User: A phenylalanine on one helix of my target, an antibiotic biosynthesis monooxygenase from Pseudomonas, is ringed by side chains from a 64-residue minibinder. How does the rest fit?

Target sequence: MLVSAINTVEIHATQGRSREVGERVTHMLDVLNSTTQCIAYTLTADNSHADHWIVSGYWPSFAQMQAHFSHPQLNGFMELVFSGAISRIHFNSFVIETAEEGLRRVA

Starting binder: SAYASVELYYDKDNKQYVIIASAAAGDVSFDSEQTFDTKEEAKDEAKHGIKDKFDEIYDKVLNN

A model of the two together, with the target as the first chain:
Amino acid sequence: MLVSAINTVEIHATQGRSREVGERVTHMLDVLNSTTQCIAYTLTADNSHADHWIVSGYWPSFAQMQAHFSHPQLNGFMELVFSGAISRIHFNSFVIETAEEGLRRVA
Amino acid sequence: SAYASVELYYDKDNKQYVIIASAAAGDVSFDSEQTFDTKEEAKDEAKHGIKDKFDEIYDKVLNN
């Protein structure tokens, strides 16, 4: 299993709503794991911060991860901030490997 | 390798929504901050979705 791209979502739940947010995010990840070509989506609690959740998505290619960013569930994360369930959200996208794709690298 | 990030939060001190975007690929980097005085303005920006935002900032670093 080769991971070529990773996306993360750092979620800061509003005080008193961490369990609710964790449950909602877990459901969203069940949908993402069943409807996408990701290797895995995982949810981790941040032991240093009771209100922090970390979502990690692992992908076999950058192109597949980029195409995934249109998935309605990801846009739903931003709506959680506007509803007040989450005070801050931080999306990160990393490309680790490009060699097997051979894309756009012409000498 | 390449990286991009988008952060969204409400700044209670300044009473505004903040979207911070950054990207880097090789020697090229891009950073931006957008502020919105109302929820409606921030939602209008956010409705472009995560893909559109990442595509925009990746384009700035990959097409240079």

Expert: That residue is the target's F82. The binder's first strand pairs with the target's strand from I89 to V95, while its helices cover F62, F69, M78 and F82. All structures and outcomes here are computed by comparing predicted interfaces, and none is measured. Every residue we discuss below position 60 is the binder's; the others are the target's.

User: Binder Y3 rests on target F94, and A46 on M78 and F82. Do Y3→G and A46→L together improve affinity?

Expert: No, predicted affinity is steady, so the starting design remains the current lead. G3 only grazes S93 and F94, while L46 keeps alanine's partners. The substitutions could be harmless or could offset each other.

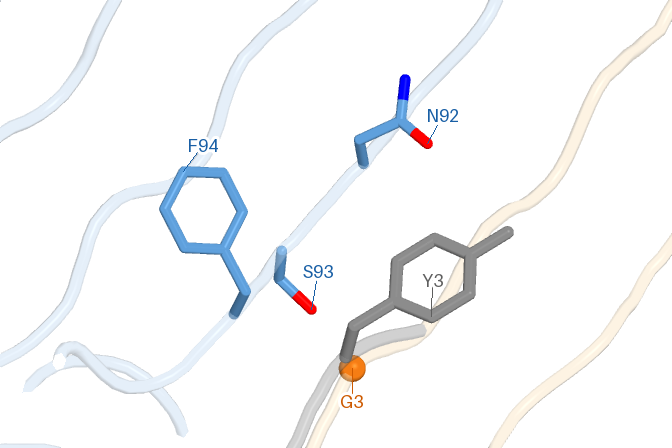
Y3→G beside target N92, S93 and F94, with the old side chain gray, the new one orange and target residues blue. The close-ups each come from a single predicted structure, whose polar contacts are dashed; only those that persist from model to model count as bonds in the text.

User: F54, on the binder's second helix, lies against F69, F91 and S93. Does binding survive F54→Y intact?

Expert: Yes, intact in the model, and the lead stands. Tyrosine keeps those contacts and adds hydrogen bonds to the backbone of F91 and N92. Their benefit may be cancelled by the cost of taking a hydroxyl out of water.

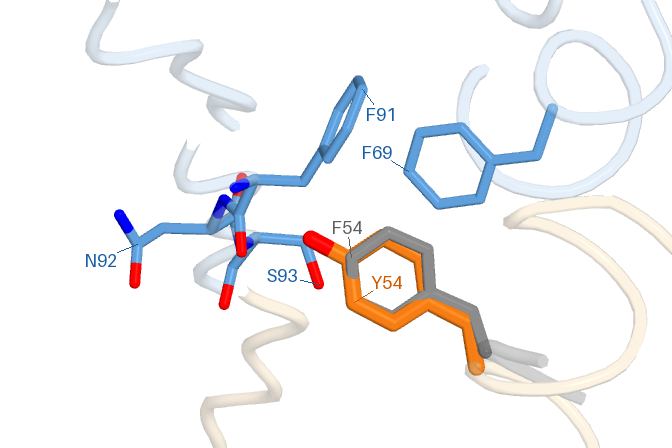
F54→Y with target F69, F91, N92 and S93.

User: Y17, on the second strand, touches F82. After Y17→V, how well does this binder bind?

Expert: Less well than before, by prediction, so it is dropped. Valine hardly reaches F82, and binder L8 loses its packing against F82 and I89. The larger ring probably helps enclose this hydrophobic patch.

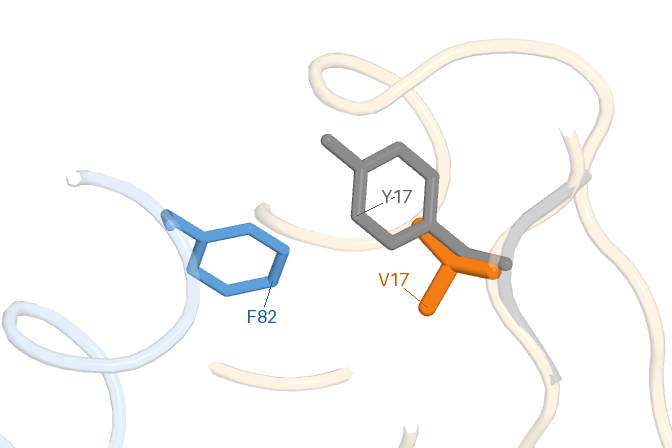
Y17→V with target F82.

User: S5 touches N92. L8 nestles against M78, V81, F82 and I89, and pairs with I89's backbone. What do S5→F and L8→R do to affinity?

Expert: They reduce predicted affinity sharply, and the candidate is discarded. No reliable bound arrangement emerges. A charge among hydrophobic side chains is a plausible cause, though S5→F may contribute.

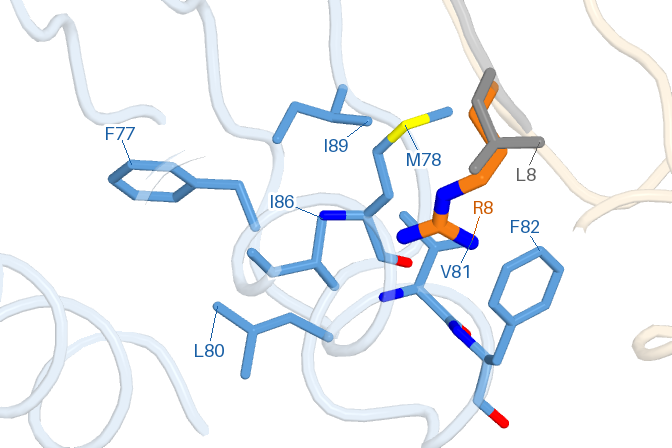
L8→R, with the variant laid onto the earlier design's pose, near target M78, V81, F82 and I89.

User: Should Y3→Q and L8→P go into affinity maturation? They replace the ring on F94 and that same leucine.

Expert: No; they seem to undermine predicted binding severely. Again the model cannot place the binder with confidence. Proline lacks the backbone NH used in strand pairing, which makes it the likelier culprit, although it is not tested alone.

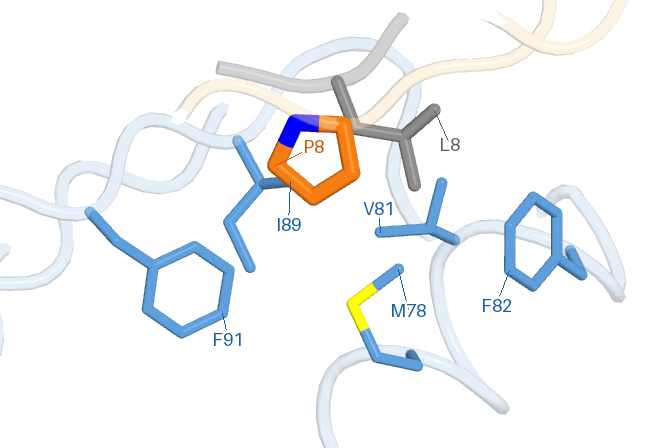
L8→P with target M78, V81, F82, I89 and F91.

User: K51 touches F69 and S70 and makes a backbone hydrogen bond with F69. Does K51→Y improve affinity?

Expert: No, computed affinity is about the same, and the lead is unchanged. Tyrosine lies against F69 and L74, giving up S70 and the hydrogen bond. That looks like an even trade, suggesting the positive charge is dispensable.

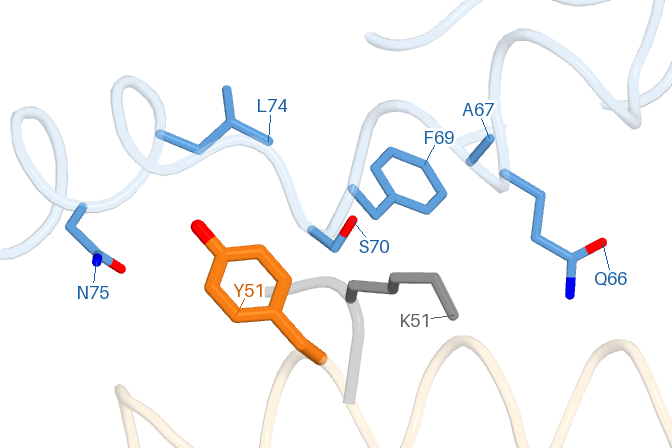
K51→Y with target F69, S70 and L74.

User: A4 pairs with S93 through its backbone. Does binding survive A4→G intact?

Expert: Yes, and it is predicted to improve greatly, making this the current lead. G4 keeps the pairing. Farther along, binder Y10 gains a backbone hydrogen bond with S87 and Y17 reaches V81, though A46 loses M78. Removing the methyl may let the strand settle and pair over a longer stretch.

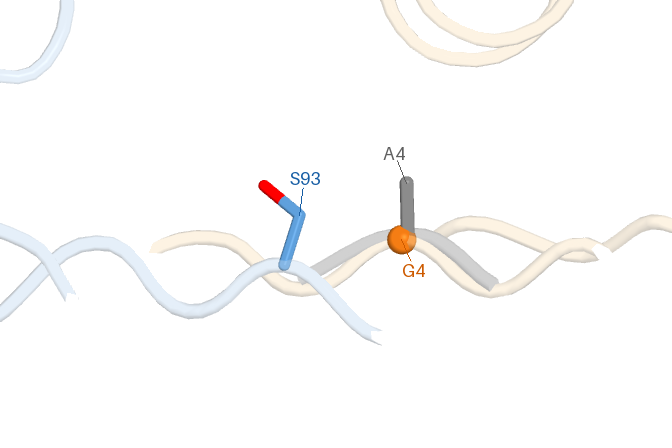
A4→G with target S93.

User: A2 touches V95 and pairs with its backbone, while A46 now touches only F82. After A2→L and A46→V, how well does the binder bind?

Expert: Better than before, the model predicts, and both join the lead. L2 keeps V95 and reaches F62, while V46 restores contact with M78; binder Y58 loses some contact with S93. Both larger side chains plausibly fill hydrophobic gaps, but the credit cannot be divided.

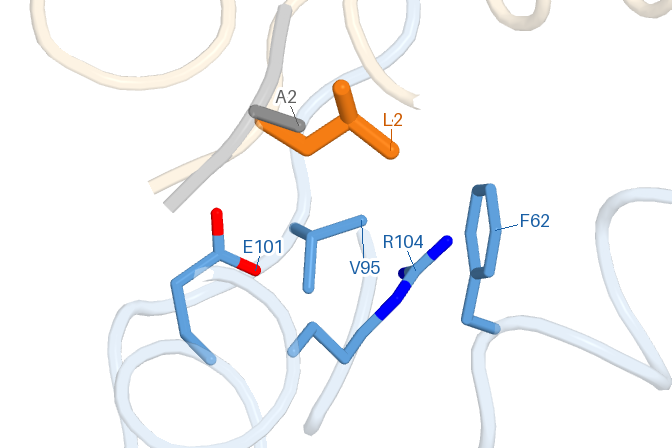
A2→L with target F62, V95, E101 and R104.

User: S1 just brushes V95 and E97, and L8 still sits among M78, V81, F82 and I89. What do S1→N and L8→T do to affinity?

Expert: They reduce it greatly in the prediction, so neither is kept. N1 finds no lasting partner. T8 preserves the backbone pairing but packs only against M78. Threonine suits strands, yet is probably too small and polar for this patch.

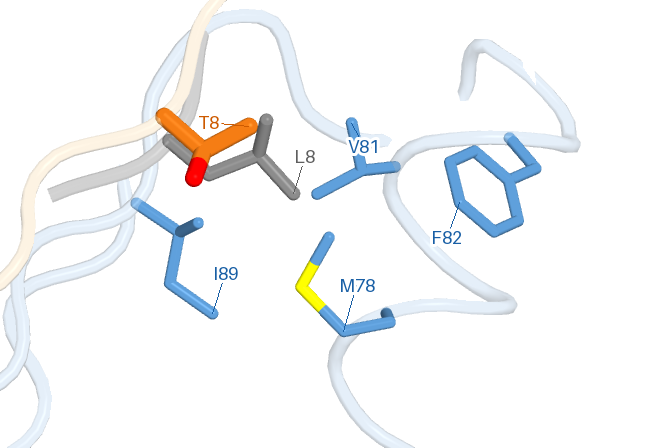
L8→T with target M78, V81, F82 and I89.

User: V6 pairs with F91's backbone, and L8 occupies that same patch. Should V6→I and L8→I go into affinity maturation?

Expert: Yes; they seem to boost predicted binding, and this candidate becomes the current lead. Both keep their backbone pairing. I8 covers M78, V81 and F82 but no longer packs on I89, and binder I50 gains N75. Isoleucine combines strand preference with hydrophobic bulk, which may help at either position.

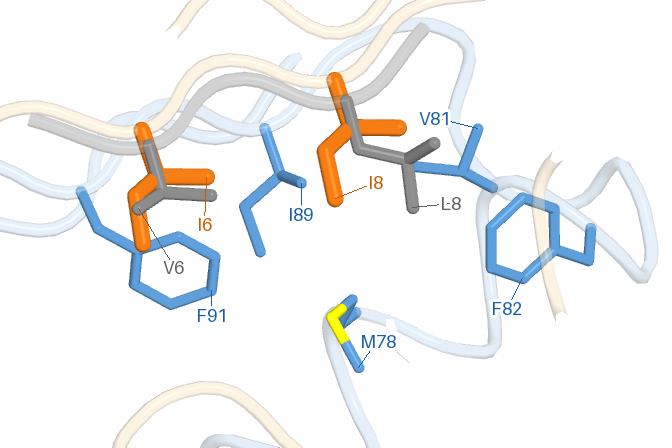
V6→I and L8→I with target M78, V81, F82, I89 and F91.

User: F54 still spans F69, F91 and S93. Does F54→I improve affinity?

Expert: No, modelled affinity drops steeply, and the lead stands. I54 touches only F69, the Y10 pairing with S87 disappears, and both I8 and Y17 lose V81. Since tyrosine is tolerated here, the site probably needs an aromatic ring's reach and flat face.

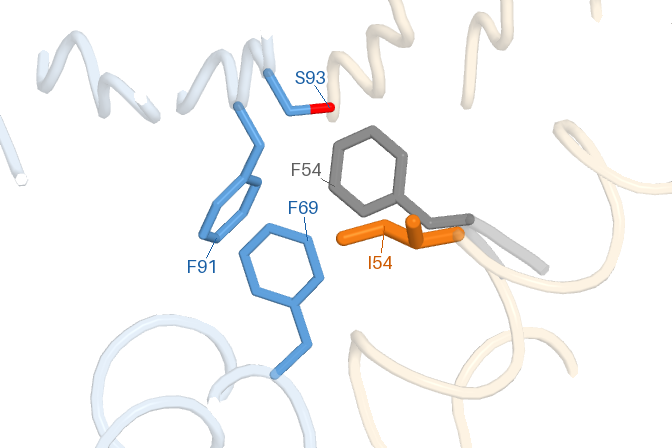
F54→I with target F69, F91 and S93.

User: E7 lies against R88 and H90, forming a salt bridge with R88. Does binding survive E7→Y together with F54→L, which replaces the ring on F69 and F91?

Expert: No, it is predicted to weaken greatly, so both are dropped. The binder shifts position. Y7 touches R88, I89 and H90 without the salt bridge, and L54 has no stable target contact. Losing the ring fits the isoleucine result, but losing the charge may also matter.

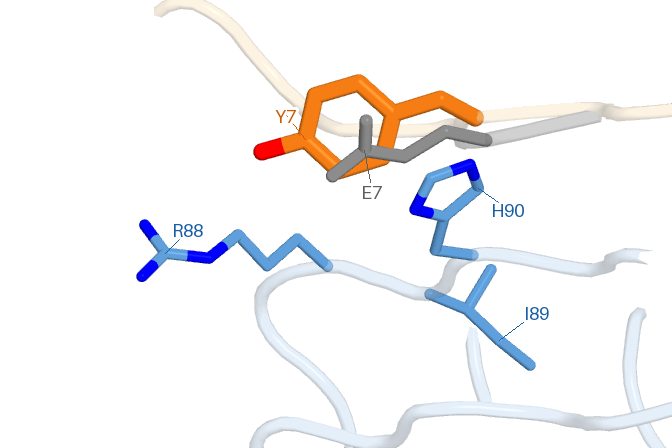
E7→Y with target R88, I89 and H90.

User: A42, on the first helix, touches F82. After A42→S, how well does the binder bind?

Expert: Much less well, according to the model, and alanine stays. S42 makes no steady contact, and binder K39 also lets go of F82. Binder K47 gains a salt bridge with E79, apparently without compensating. Even a small polar group seems unwelcome beside F82.

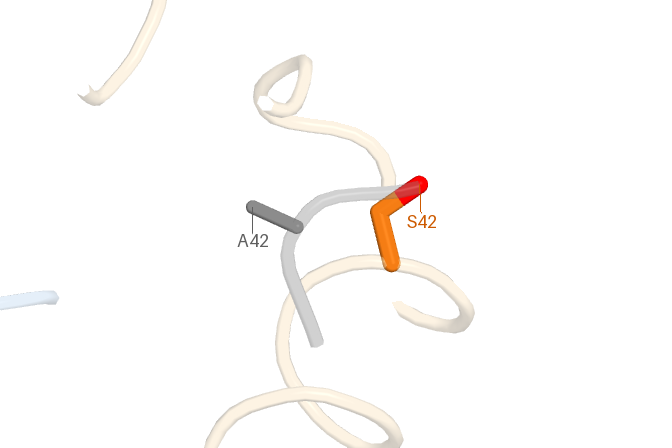
A42→S, with the old binder laid onto the new pose and no target residue close enough to be drawn.

User: K51 now touches Q66, F69 and S70. Y58 rests on F62 and hydrogen-bonds to S93. What do K51→Q and Y58→N do to affinity?

Expert: They reduce computed affinity sharply, so the lead is retained. Q51 keeps only F69, and N58 falls out of contact. Asparagine is probably too short to bridge F62 and S93, though the glutamine may share the blame.

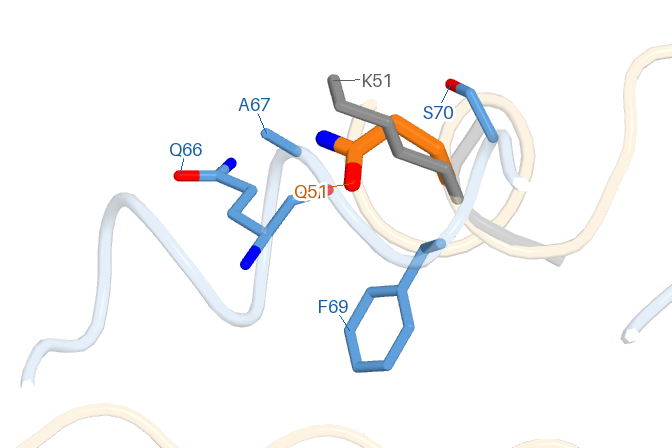
K51→Q with target Q66, A67, F69 and S70.

User: L2 touches F62 and V95, and K51 lies along Q66, F69 and S70. Should L2→F and K51→H go into affinity maturation?

Expert: No; predicted binding seems to suffer badly. F2 keeps leucine's partners and H51 loses Q66, while binder I50 loses F69 and its hydrogen bond to N75. The second helix may sit less well, but the contacts do not show which substitution is responsible.

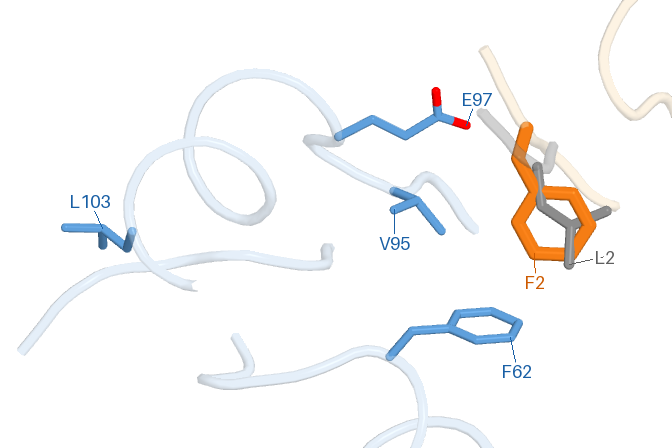
L2→F with target F62, V95, E97 and L103.

User: A42 touches F82, and V46 touches both M78 and F82. Do A42→K and V46→S improve affinity?

Expert: No, predicted affinity drops heavily, and neither is kept. Both new side chains lose steady contact, and binder K39 no longer packs against F82. Polar groups probably suit this surface poorly, as serine at 42 suggests, but the separate cost of V46→S is unknown.

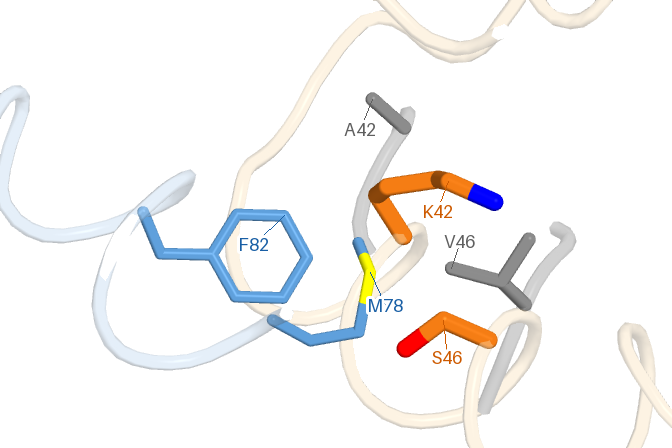
A42→K and V46→S with target M78 and F82.

User: I50 fits among F69, L74, N75, M78 and F91, and its backbone hydrogen-bonds to N75. Does binding survive I50→F intact?

Expert: No, it weakens greatly in the model, so isoleucine stays. F50 keeps L74, M78 and F91 but loses F69 and N75, and the Y10 pairing with S87 goes too. The ring is probably too bulky or rigid for this pocket.

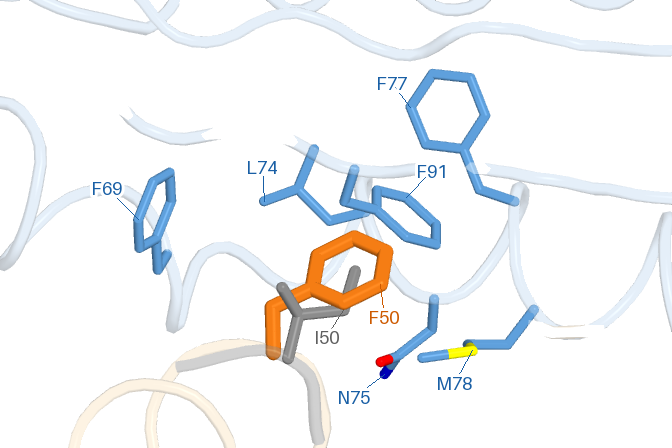
I50→F with target F69, L74, N75, M78 and F91.

User: Which design comes out best, and what does this target want?

Expert: The best carries A2→L, A4→G, V6→I, L8→I and A46→V. Its modelled interface is confident, and it is predicted to bind far better than the start.

Final binder: SLYGSIEIYYDKDNKQYVIIASAAAGDVSFDSEQTFDTKEEAKDEVKHGIKDKFDEIYDKVLNN

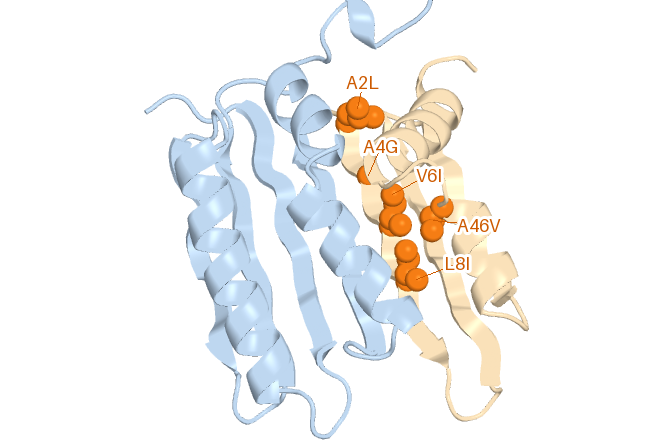
The whole final complex, with the target pale blue, the binder pale orange and side chains that differ from the start as orange spheres.

The predictions favor a binder strand paired with the target from S87 to V95, with glycine at 4, the one substitution that clearly helps on its own. Leucine at 2 and isoleucine at 6 and 8 belong to favorable pairs. Around the target's M78, V81 and F82, they favor hydrophobic bulk at 8, tyrosine at 17, alanine at 42 and a nonpolar residue such as valine at 46. Against F69 and F91, they favor isoleucine at 50 and an aromatic ring at 54. E7, K51 and Y58 are worth keeping, though the evidence for each is less direct.

They argue against proline in the paired strand, polar or charged side chains at 8 and 42, shrinking 17, phenylalanine at 50 and an aliphatic side chain at 54.